Client: The target is CysA, the ATP-binding subunit of a bacterial importer for sulfate and thiosulfate, and the binder is a nanobody. What surface does the nanobody cover? Here are the starting chains, each numbered sequentially as shown, not by an antibody scheme.
Target sequence: MTEGAPLLELRGVDVAYPNGRSALAGVDLTIRRGERVVLLGTNGCGKSTLLRVLDALITPTVGEFRFEERRVDVRTAQDRAWQQDFRRRVVLMFQHPEAMLFNPTVREEIAFGLRHLPDPDREVRVRAWADRLRLSGFLDMPPFELSGGEKQRLCLACLLAVEPEVLLLDEPTANLDPRTVGWLLQWLRERSITSVVATHQMAQVPQLGDRIVILSERHRVVYDSLGAGGPPDRDLLVAQGLAHAP
Starting binder sequence: QVQLVESGGGLVQPGGSLRLSCAASGFTFGVLAMGWFRQDPGKEREFVAALNVIDGRTAYADSVKGRFTISRDNAKNTLYLQMNNPKPEDTAVYYCARLDFPGRYRSADEYDYWGQGTQVTVSS

A model of the two together, with the target as the first chain:
Amino acid sequence: MTEGAPLLELRGVDVAYPNGRSALAGVDLTIRRGERVVLLGTNGCGKSTLLRVLDALITPTVGEFRFEERRVDVRTAQDRAWQQDFRRRVVLMFQHPEAMLFNPTVREEIAFGLRHLPDPDREVRVRAWADRLRLSGFLDMPPFELSGGEKQRLCLACLLAVEPEVLLLDEPTANLDPRTVGWLLQWLRERSITSVVATHQMAQVPQLGDRIVILSERHRVVYDSLGAGGPPDRDLLVAQGLAHAP
Amino acid sequence: QVQLVESGGGLVQPGGSLRLSCAASGFTFGVLAMGWFRQDPGKEREFVAALNVIDGRTAYADSVKGRFTISRDNAKNTLYLQMNNPKPEDTAVYYCARLDFPGRYRSADEYDYWGQGTQVTVSS
Repeated sequence: MTEGAPLLELRGVDVAYPNGRSALAGVDLTIRRGERVVLLGTNGCGKSTLLRVLDALITPTVGEFRFEERRVDVRTAQDRAWQQDFRRRVVLMFQHPEAMLFNPTVREEIAFGLRHLPDPDREVRVRAWADRLRLSGFLDMPPFELSGGEKQRLCLACLLAVEPEVLLLDEPTANLDPRTVGWLLQWLRERSITSVVATHQMAQVPQLGDRIVILSERHRVVYDSLGAGGPPDRDLLVAQGLAHAP
Repeated sequence: QVQLVESGGGLVQPGGSLRLSCAASGFTFGVLAMGWFRQDPGKEREFVAALNVIDGRTAYADSVKGRFTISRDNAKNTLYLQMNNPKPEDTAVYYCARLDFPGRYRSADEYDYWGQGTQVTVSS
């Protein structure tokens, strides 16, 4: 699973905010198929920016992002055929994703990414994912009438119904109810899907993945368990603002 | 620096068509959605249409659904509003807007960048 060609690569990646402040600084990261990466860091360290680069929403200021060993530059990211293929294979759930719910009903929202399927197959999958995320009673409702928690479950259903190869999650446990969190954590453990989960919550790390990468407040990778031979020690976690000094 | 420049406004007869363009330039950090709003003098900006930049999903106000179409050309970094079968009630200043952070796409006050507007007048 972790052997073979790289799937996602960041090579010397810088990203700057519009005001010129750094969001990522010299980031190197290689992710292979089936890896379950937990991206740790305090808020503002660059976790969301890193996920947006991996989802081809932001092009690096310096360095390169590569997908399946091919560079993804501005022209590639804007290519229609590439976009359609990439969007079915790599999905990102924002921390507050409800702004991205655009269709008239819950049913249509889940079905949007499944337009390539014949109508009977599409409806079967829509109903299955609605059931899994406790949305079956809302299929004909407009998404804006849902509660915040229901909207979050809908966003998750939309992403997972596509059956992506790569799942990028920005603080997914922060806004989901405990039952949905439990389901998601079990679902991640049972799958060989490649995943990157950004969080600052240490208690959930072992359940979210088995490779730990830490971003510092200076926006660089300061720890990667793949090369370290063990989990990060407490002194490192304290230095990075992820734990209290004893 | 982000700039949005609308064009294509003008006078149109009922039942005709008009196509508005919004050329976007500057740094494109974190764009999530783009939209069209319109405003009559003395009123608040009214939602017309929005497009999810990530996957191409679209949404429309009930008053324009089936008549207007929002689209984009990524190669030209341009957003469009195709206005078919316009009505005198569609007369307004039309604004292009850009949403960079998660927010309510129908709410004008959630959008981060705005164009200067282009006048559309539907003759009676």

Consultant: It covers a mostly greasy patch with charges around it. On the target, V15, Y17, P18, T49 and I58 form one side, where binder residues F27 and F29 of CDR1 rest. L57, F94 and M100 form the middle, met by L32 of CDR1 and I54 of CDR2. F102 and F112 form the other side, covered largely by CDR2, with Y105 of CDR3 also on F102. The target's R87 and E109 add charge, and the binder's R57 makes a salt bridge with E109. Structures and binding effects alike are judged in silico, from a model's view of the interface; none of it is measured.

Client: Take G30N first. G30 is in CDR1 and only grazes the target's R52 and I58. Does the edit do anything to binding at all?

Consultant: Yes, it is predicted to weaken it, so the parent stays as it is. The model finds no reliable placement for N30. A likely reason is size: asparagine puts a polar side chain where glycine has none.

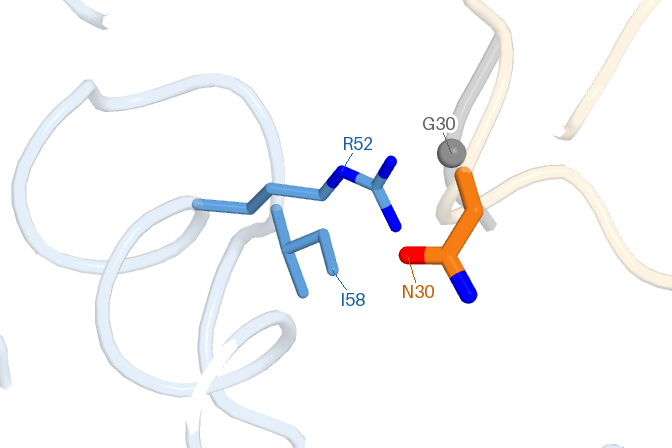
G30N in close-up, with the old side chain in gray, the new one in orange and the target's R52 and I58 in blue. These views use one predicted model apiece and draw its polar contacts as dashes; only those that persist from model to model count as bonds in the text.

Client: Next, F27I, also in CDR1. F27 lies against the target's P18. Would this candidate outcompete the parent?

Consultant: Plausibly not; the two look evenly matched in the prediction, and the parent is kept. I27 makes only slight contact with P18, and F29 loses V15 and Y17, while the binder's F101 picks up Y17. N74 also lets go of Q78. Isoleucine is still greasy, which may be why the change is tolerated.

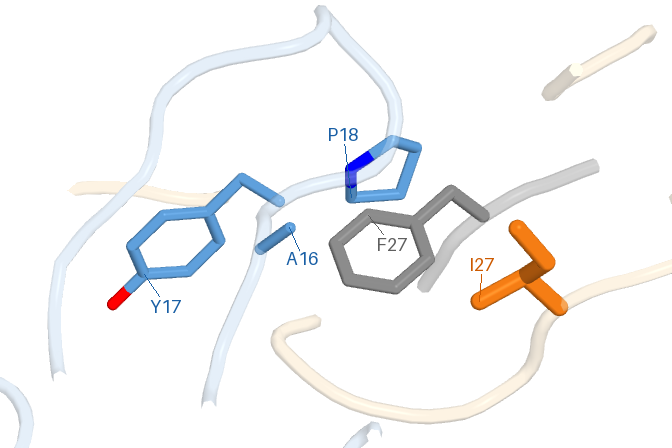
F27I in close-up, with the target's A16, Y17 and P18.

Client: Now a pair in CDR2, I54M with G56P. I54 sits among the target's L57, R87, F94 and M100, and its backbone hydrogen-bonds to R87. G56 just reaches F112. Does the double edit enhance binding?

Consultant: No, it is predicted to reduce binding, and the parent is unchanged. Neither M54 nor P56 gets a dependable position. Both new side chains differ in shape from the old ones, which may upset a close fit, but the pair can't be separated here.

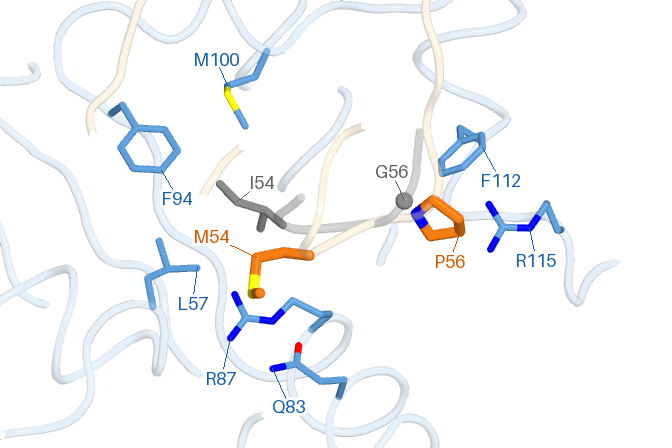
I54M and G56P in close-up, with the target's L57, Q83, R87, F94, M100, F112 and R115.

Client: Another pair, N52D in CDR2 and G103E in CDR3. N52 rests on the target's F102, and G103 makes slight contact with A99. Is the candidate likely to be stickier toward the target?

Consultant: No, it is likely less sticky, by the model's prediction, and the parent holds. Neither D52 nor E103 is placed with confidence. Each edit adds a negative charge, and the target's F102 and A99 offer nothing to pair with it. That is an inference, and it doesn't say which edit does the harm.

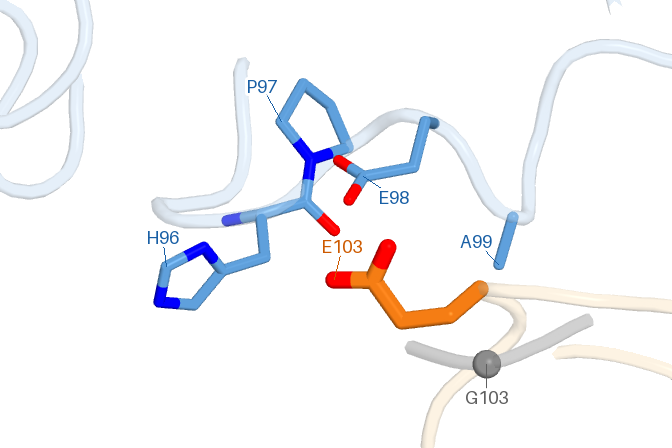
G103E in close-up, laid onto the earlier design's pose, with the target's H96, P97, E98 and A99.

Client: What about L51F, in CDR2? L51 only brushes the target's F102. Does the candidate lose affinity?

Consultant: No, affinity is predicted to be preserved, and the parent carries on without the edit. F51 also just brushes F102, and the one recorded loss is N74's contact with Q78. One greasy side chain replaces another at the margin, so a small effect is unsurprising.

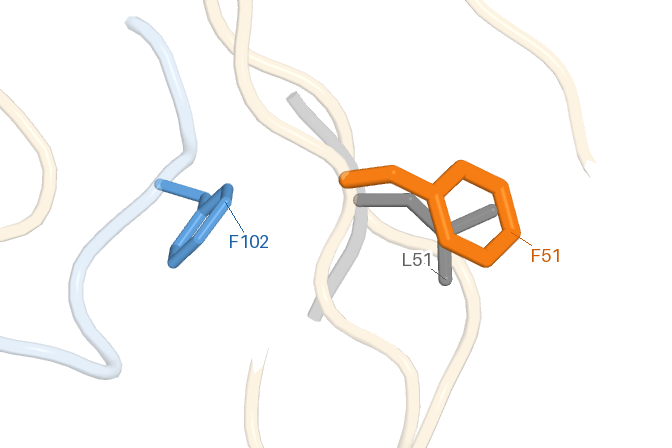
L51F in close-up, with the target's F102.

Client: And A108P, in CDR3, where A108 has no lasting contact with the target? Does that do anything to binding?

Consultant: Not really; it is predicted to be neutral, and the parent remains. P108 has no lasting contact either. Elsewhere F101 gains Y17 and N74 loses Q78. A position this far from the target probably has little direct say.

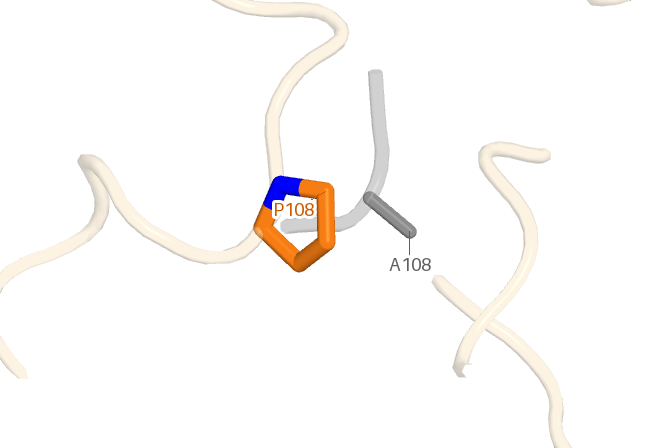
A108P in close-up, where no target residue is near enough to be drawn.

Client: R57Y, then. R57, in CDR2, has the salt bridge with the target's E109, a side-chain hydrogen bond to the backbone of M100, and contact with F102 and F112. Would the tyrosine candidate outcompete the parent?

Consultant: No, plausibly it would lose, on the model's prediction, so R57 stays in the parent. Y57 has no trustworthy placement. Tyrosine could still meet the phenylalanines, but it is uncharged and can't replace the salt bridge with E109, which is the likely cost.

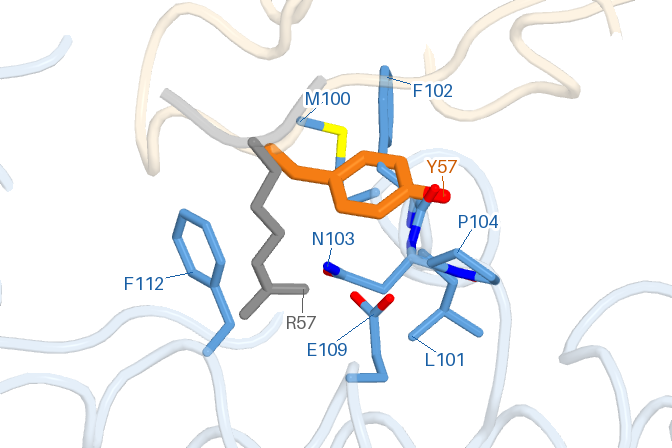
R57Y in close-up, laid onto the earlier design's pose, with the target's M100, L101, F102, N103, P104, E109 and F112.

Client: Consider T58I in CDR2 together with Y105P in CDR3. T58 is at the fringe of the target's F102, and Y105 rests on that same residue. Does this enhance binding?

Consultant: Yes, it is predicted to enhance binding, and both edits go into the parent. I58 stays at the fringe of F102, and P105 still rests on it. R57's side chain gains a hydrogen bond to the backbone of E109, while N74 loses Q78. The new bond may help, but the credit belongs to the pair.

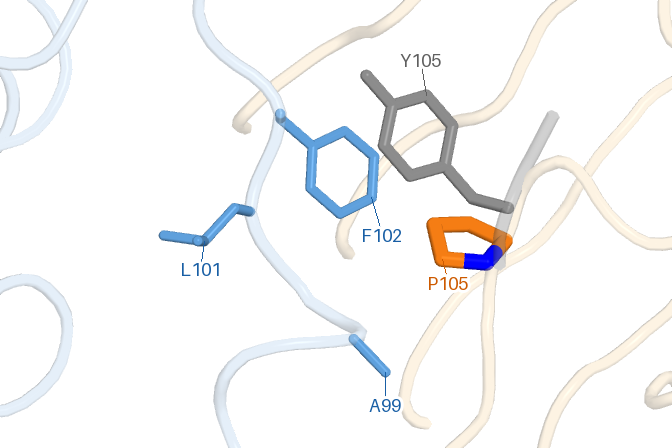
Y105P in close-up, with the target's A99, L101 and F102.

Client: With I58 and P105 in the parent, what about I54L? I54 now touches the target's L57, R87 and F94. Is the edit likely to make the binder stickier?

Consultant: No, likely less sticky, as predicted, and I54 stays. L54 touches the same three residues, so the contacts don't explain the drop. Leucine is as greasy as isoleucine but shaped differently, and perhaps this pocket is sensitive to shape.

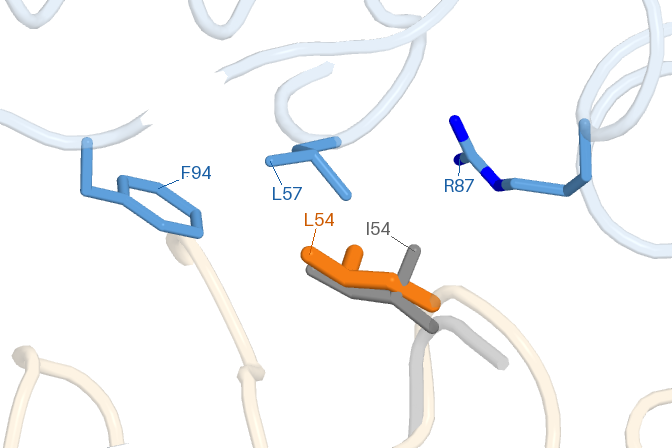
I54L in close-up, with the target's L57, R87 and F94.

Client: P105Y with D109S, both in CDR3. P105 rests on the target's F102, and D109 has no lasting contact. Does this candidate lose affinity?

Consultant: Yes, affinity is predicted to be lost, and the parent keeps P105 and D109. Y105 still rests on F102, and S109 touches nothing steadily. What goes is R57's hydrogen bond to the backbone of E109, which may account for the loss. Because D109S came along, tyrosine alone can't be blamed.

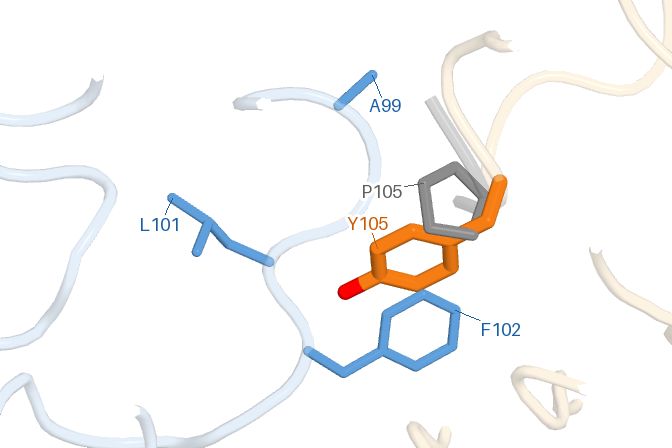
P105Y in close-up, with the target's A99, L101 and F102.

Client: The same position with lysine, P105K, and nothing else changed. P105 still lies on the target's F102. Does the edit do anything to binding?

Consultant: Yes, it is predicted to weaken it severely, so P105 stays in the parent. K105 has no reliable placement. Lysine brings a charge to a place where the partner is the greasy ring of F102, a likely mismatch.

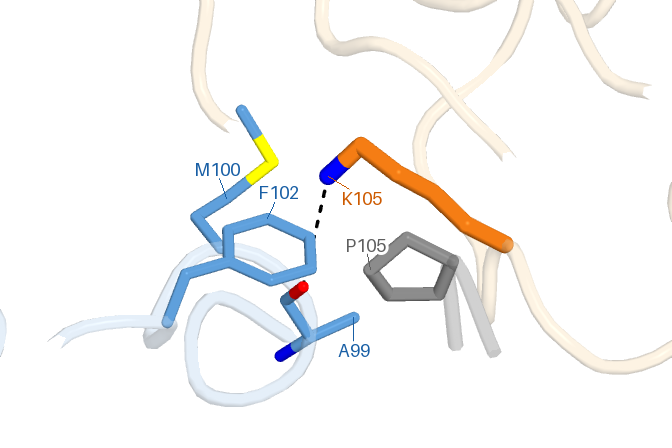
P105K in close-up, with the target's A99, M100 and F102.

Client: I58V in CDR2 with Y113M in CDR3. I58 is at the edge of the target's F102, and Y113 slightly touches P18. Would this candidate outcompete the parent?

Consultant: No, plausibly it would lose, the model predicts, and neither edit is kept. V58 stays at the edge of F102, but M113 has no lasting contact, and A59 comes away from F102. R57 gains a side-chain hydrogen bond to the backbone of M100, evidently not enough. The lost contacts may explain the result, though not which edit is responsible.

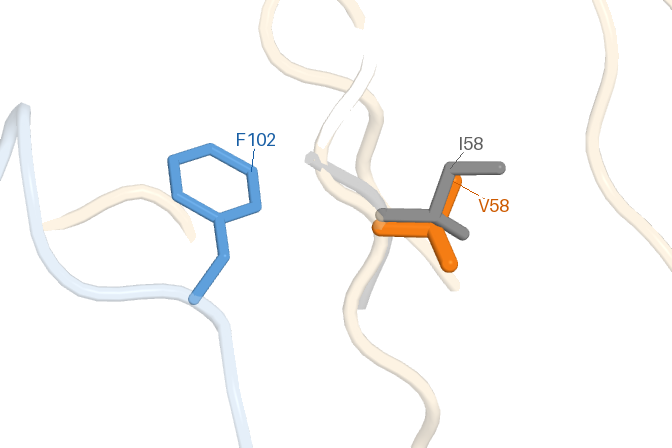
I58V in close-up, with the target's F102.

Client: Then I58M alone, with I58 still at the edge of the target's F102. Does it enhance binding?

Consultant: No, binding is predicted to be unaltered, and I58 stays. M58 sits at the same edge. Both side chains are greasy and similar in bulk, which fits an even result.

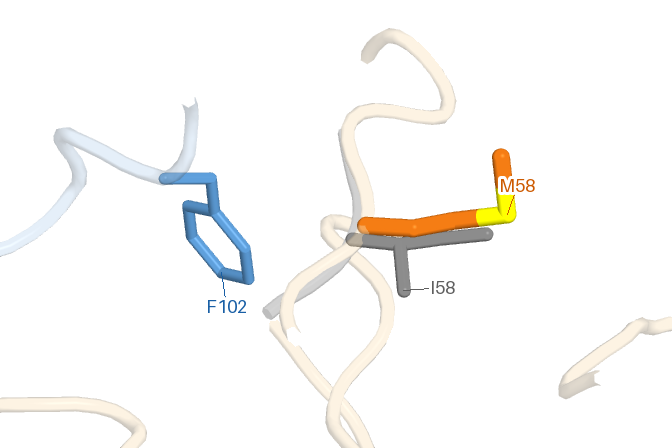
I58M in close-up, with the target's F102.

Client: L99Q, in CDR3. L99 has only a passing contact with the target's M100. Is the binder likely to become stickier?

Consultant: Yes, likely much stickier, according to the prediction, and Q99 joins the parent. Yet Q99 has no lasting contact with the target, so the contacts don't explain so large a gain. Glutamine is polar where leucine is greasy, and perhaps that suits the spot better.

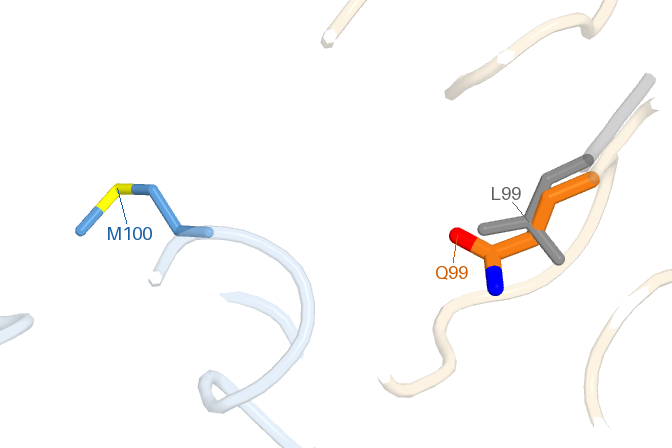
L99Q in close-up, with the target's M100.

Client: With Q99 in the parent, N52S comes up in CDR2. N52 rests on the target's F102. Does this candidate lose affinity?

Consultant: No, it is predicted to gain affinity, and S52 enters the parent. S52 still rests on F102, and the neighbouring A50 now does too. Serine is smaller than asparagine, which may let the loop sit closer to that ring.

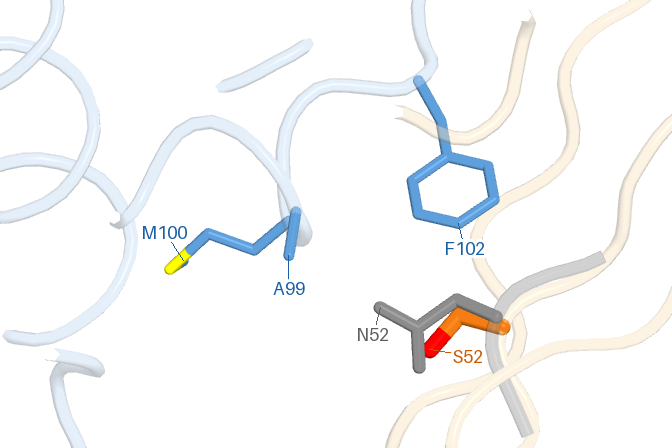
N52S in close-up, with the target's A99, M100 and F102.

Client: P102Y, in CDR3. P102 lies against the target's F94. Does swapping in tyrosine do anything to binding?

Consultant: Yes, it is predicted to weaken it heavily, and P102 stays. Y102 still lies against F94, and R104 gains E98. But L32 loses R52, A50 loses F102 and I54 loses R87. Tyrosine's extra bulk may be pushing its neighbours out of place.

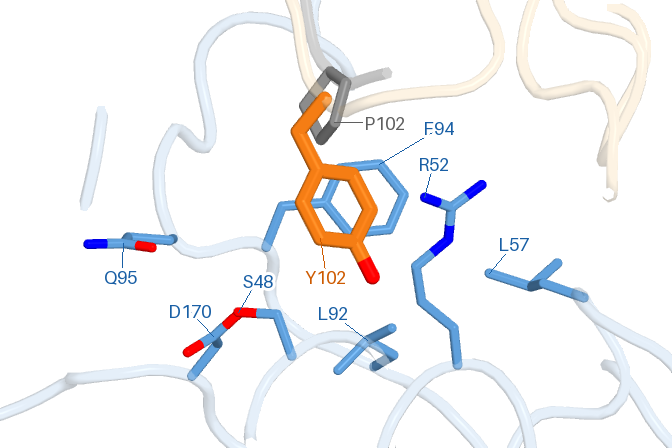
P102Y in close-up, with the target's S48, R52, L57, L92, F94, Q95 and D170.

Client: F29A with L32W, both in CDR1. F29 covers the target's V15, A16, Y17, P18 and I58, while L32 meets R52 and F94. Would this candidate outcompete the parent?

Consultant: No, plausibly it would lose by a wide margin, on the prediction, and the parent keeps F29 and L32. Neither A29 nor W32 is placed with confidence. Alanine is far too small to cover what F29 covers, a probable cause, but the effect of L32W can't be told apart.

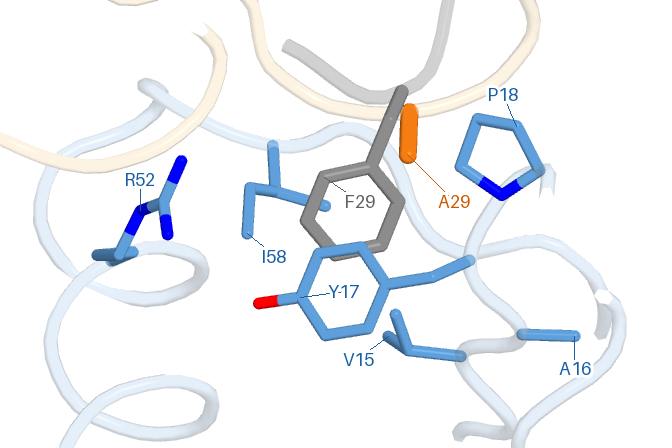
F29A in close-up, with the target's V15, A16, Y17, P18, R52 and I58.

Client: Which design stands at the end, and how does it compare with the start?

Consultant: The best is the parent carrying N52S, T58I, L99Q and Y105P, predicted to bind far better than the start. R57 keeps its salt bridge with E109, and the backbones of G30 and D100 hydrogen-bond to R52.
Final binder sequence: QVQLVESGGGLVQPGGSLRLSCAASGFTFGVLAMGWFRQDPGKEREFVAALSVIDGRIAYADSVKGRFTISRDNAKNTLYLQMNNPKPEDTAVYYCARQDFPGRPRSADEYDYWGQGTQVTVSS

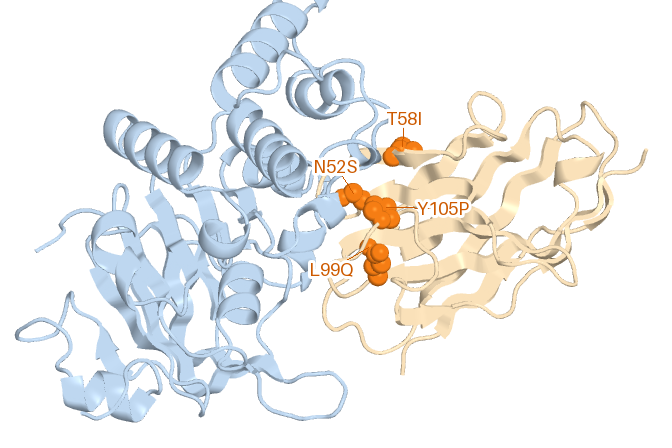
The whole final complex, with the target in pale blue, the binder in pale orange and the side chains that differ from the start as orange spheres.

Client: So what does this target want from a binder?

Consultant: The predictions favor a greasy surface with one well-placed positive charge. R57 should stay positive to pair with E109. Position 54 wants isoleucine, since even leucine loses. Around F102, small side chains suit positions 50, 52 and 59, with serine favored over asparagine at 52. Position 105 wants proline: lysine alone is badly disfavored, and tyrosine also trails, though never tested there by itself. P102 should not become tyrosine, and G30 should stay bare.

In CDR1, the safe course is to keep F29 and L32, which were only changed together; F27 tolerates isoleucine. Position 58 accepts isoleucine or methionine equally, while valine's part in a poorer pair is unclear. Q99 is strongly favored over leucine, for reasons the contacts leave open. L51F and A108P change little. Avoid added bulk in the tight spots and charge facing F102.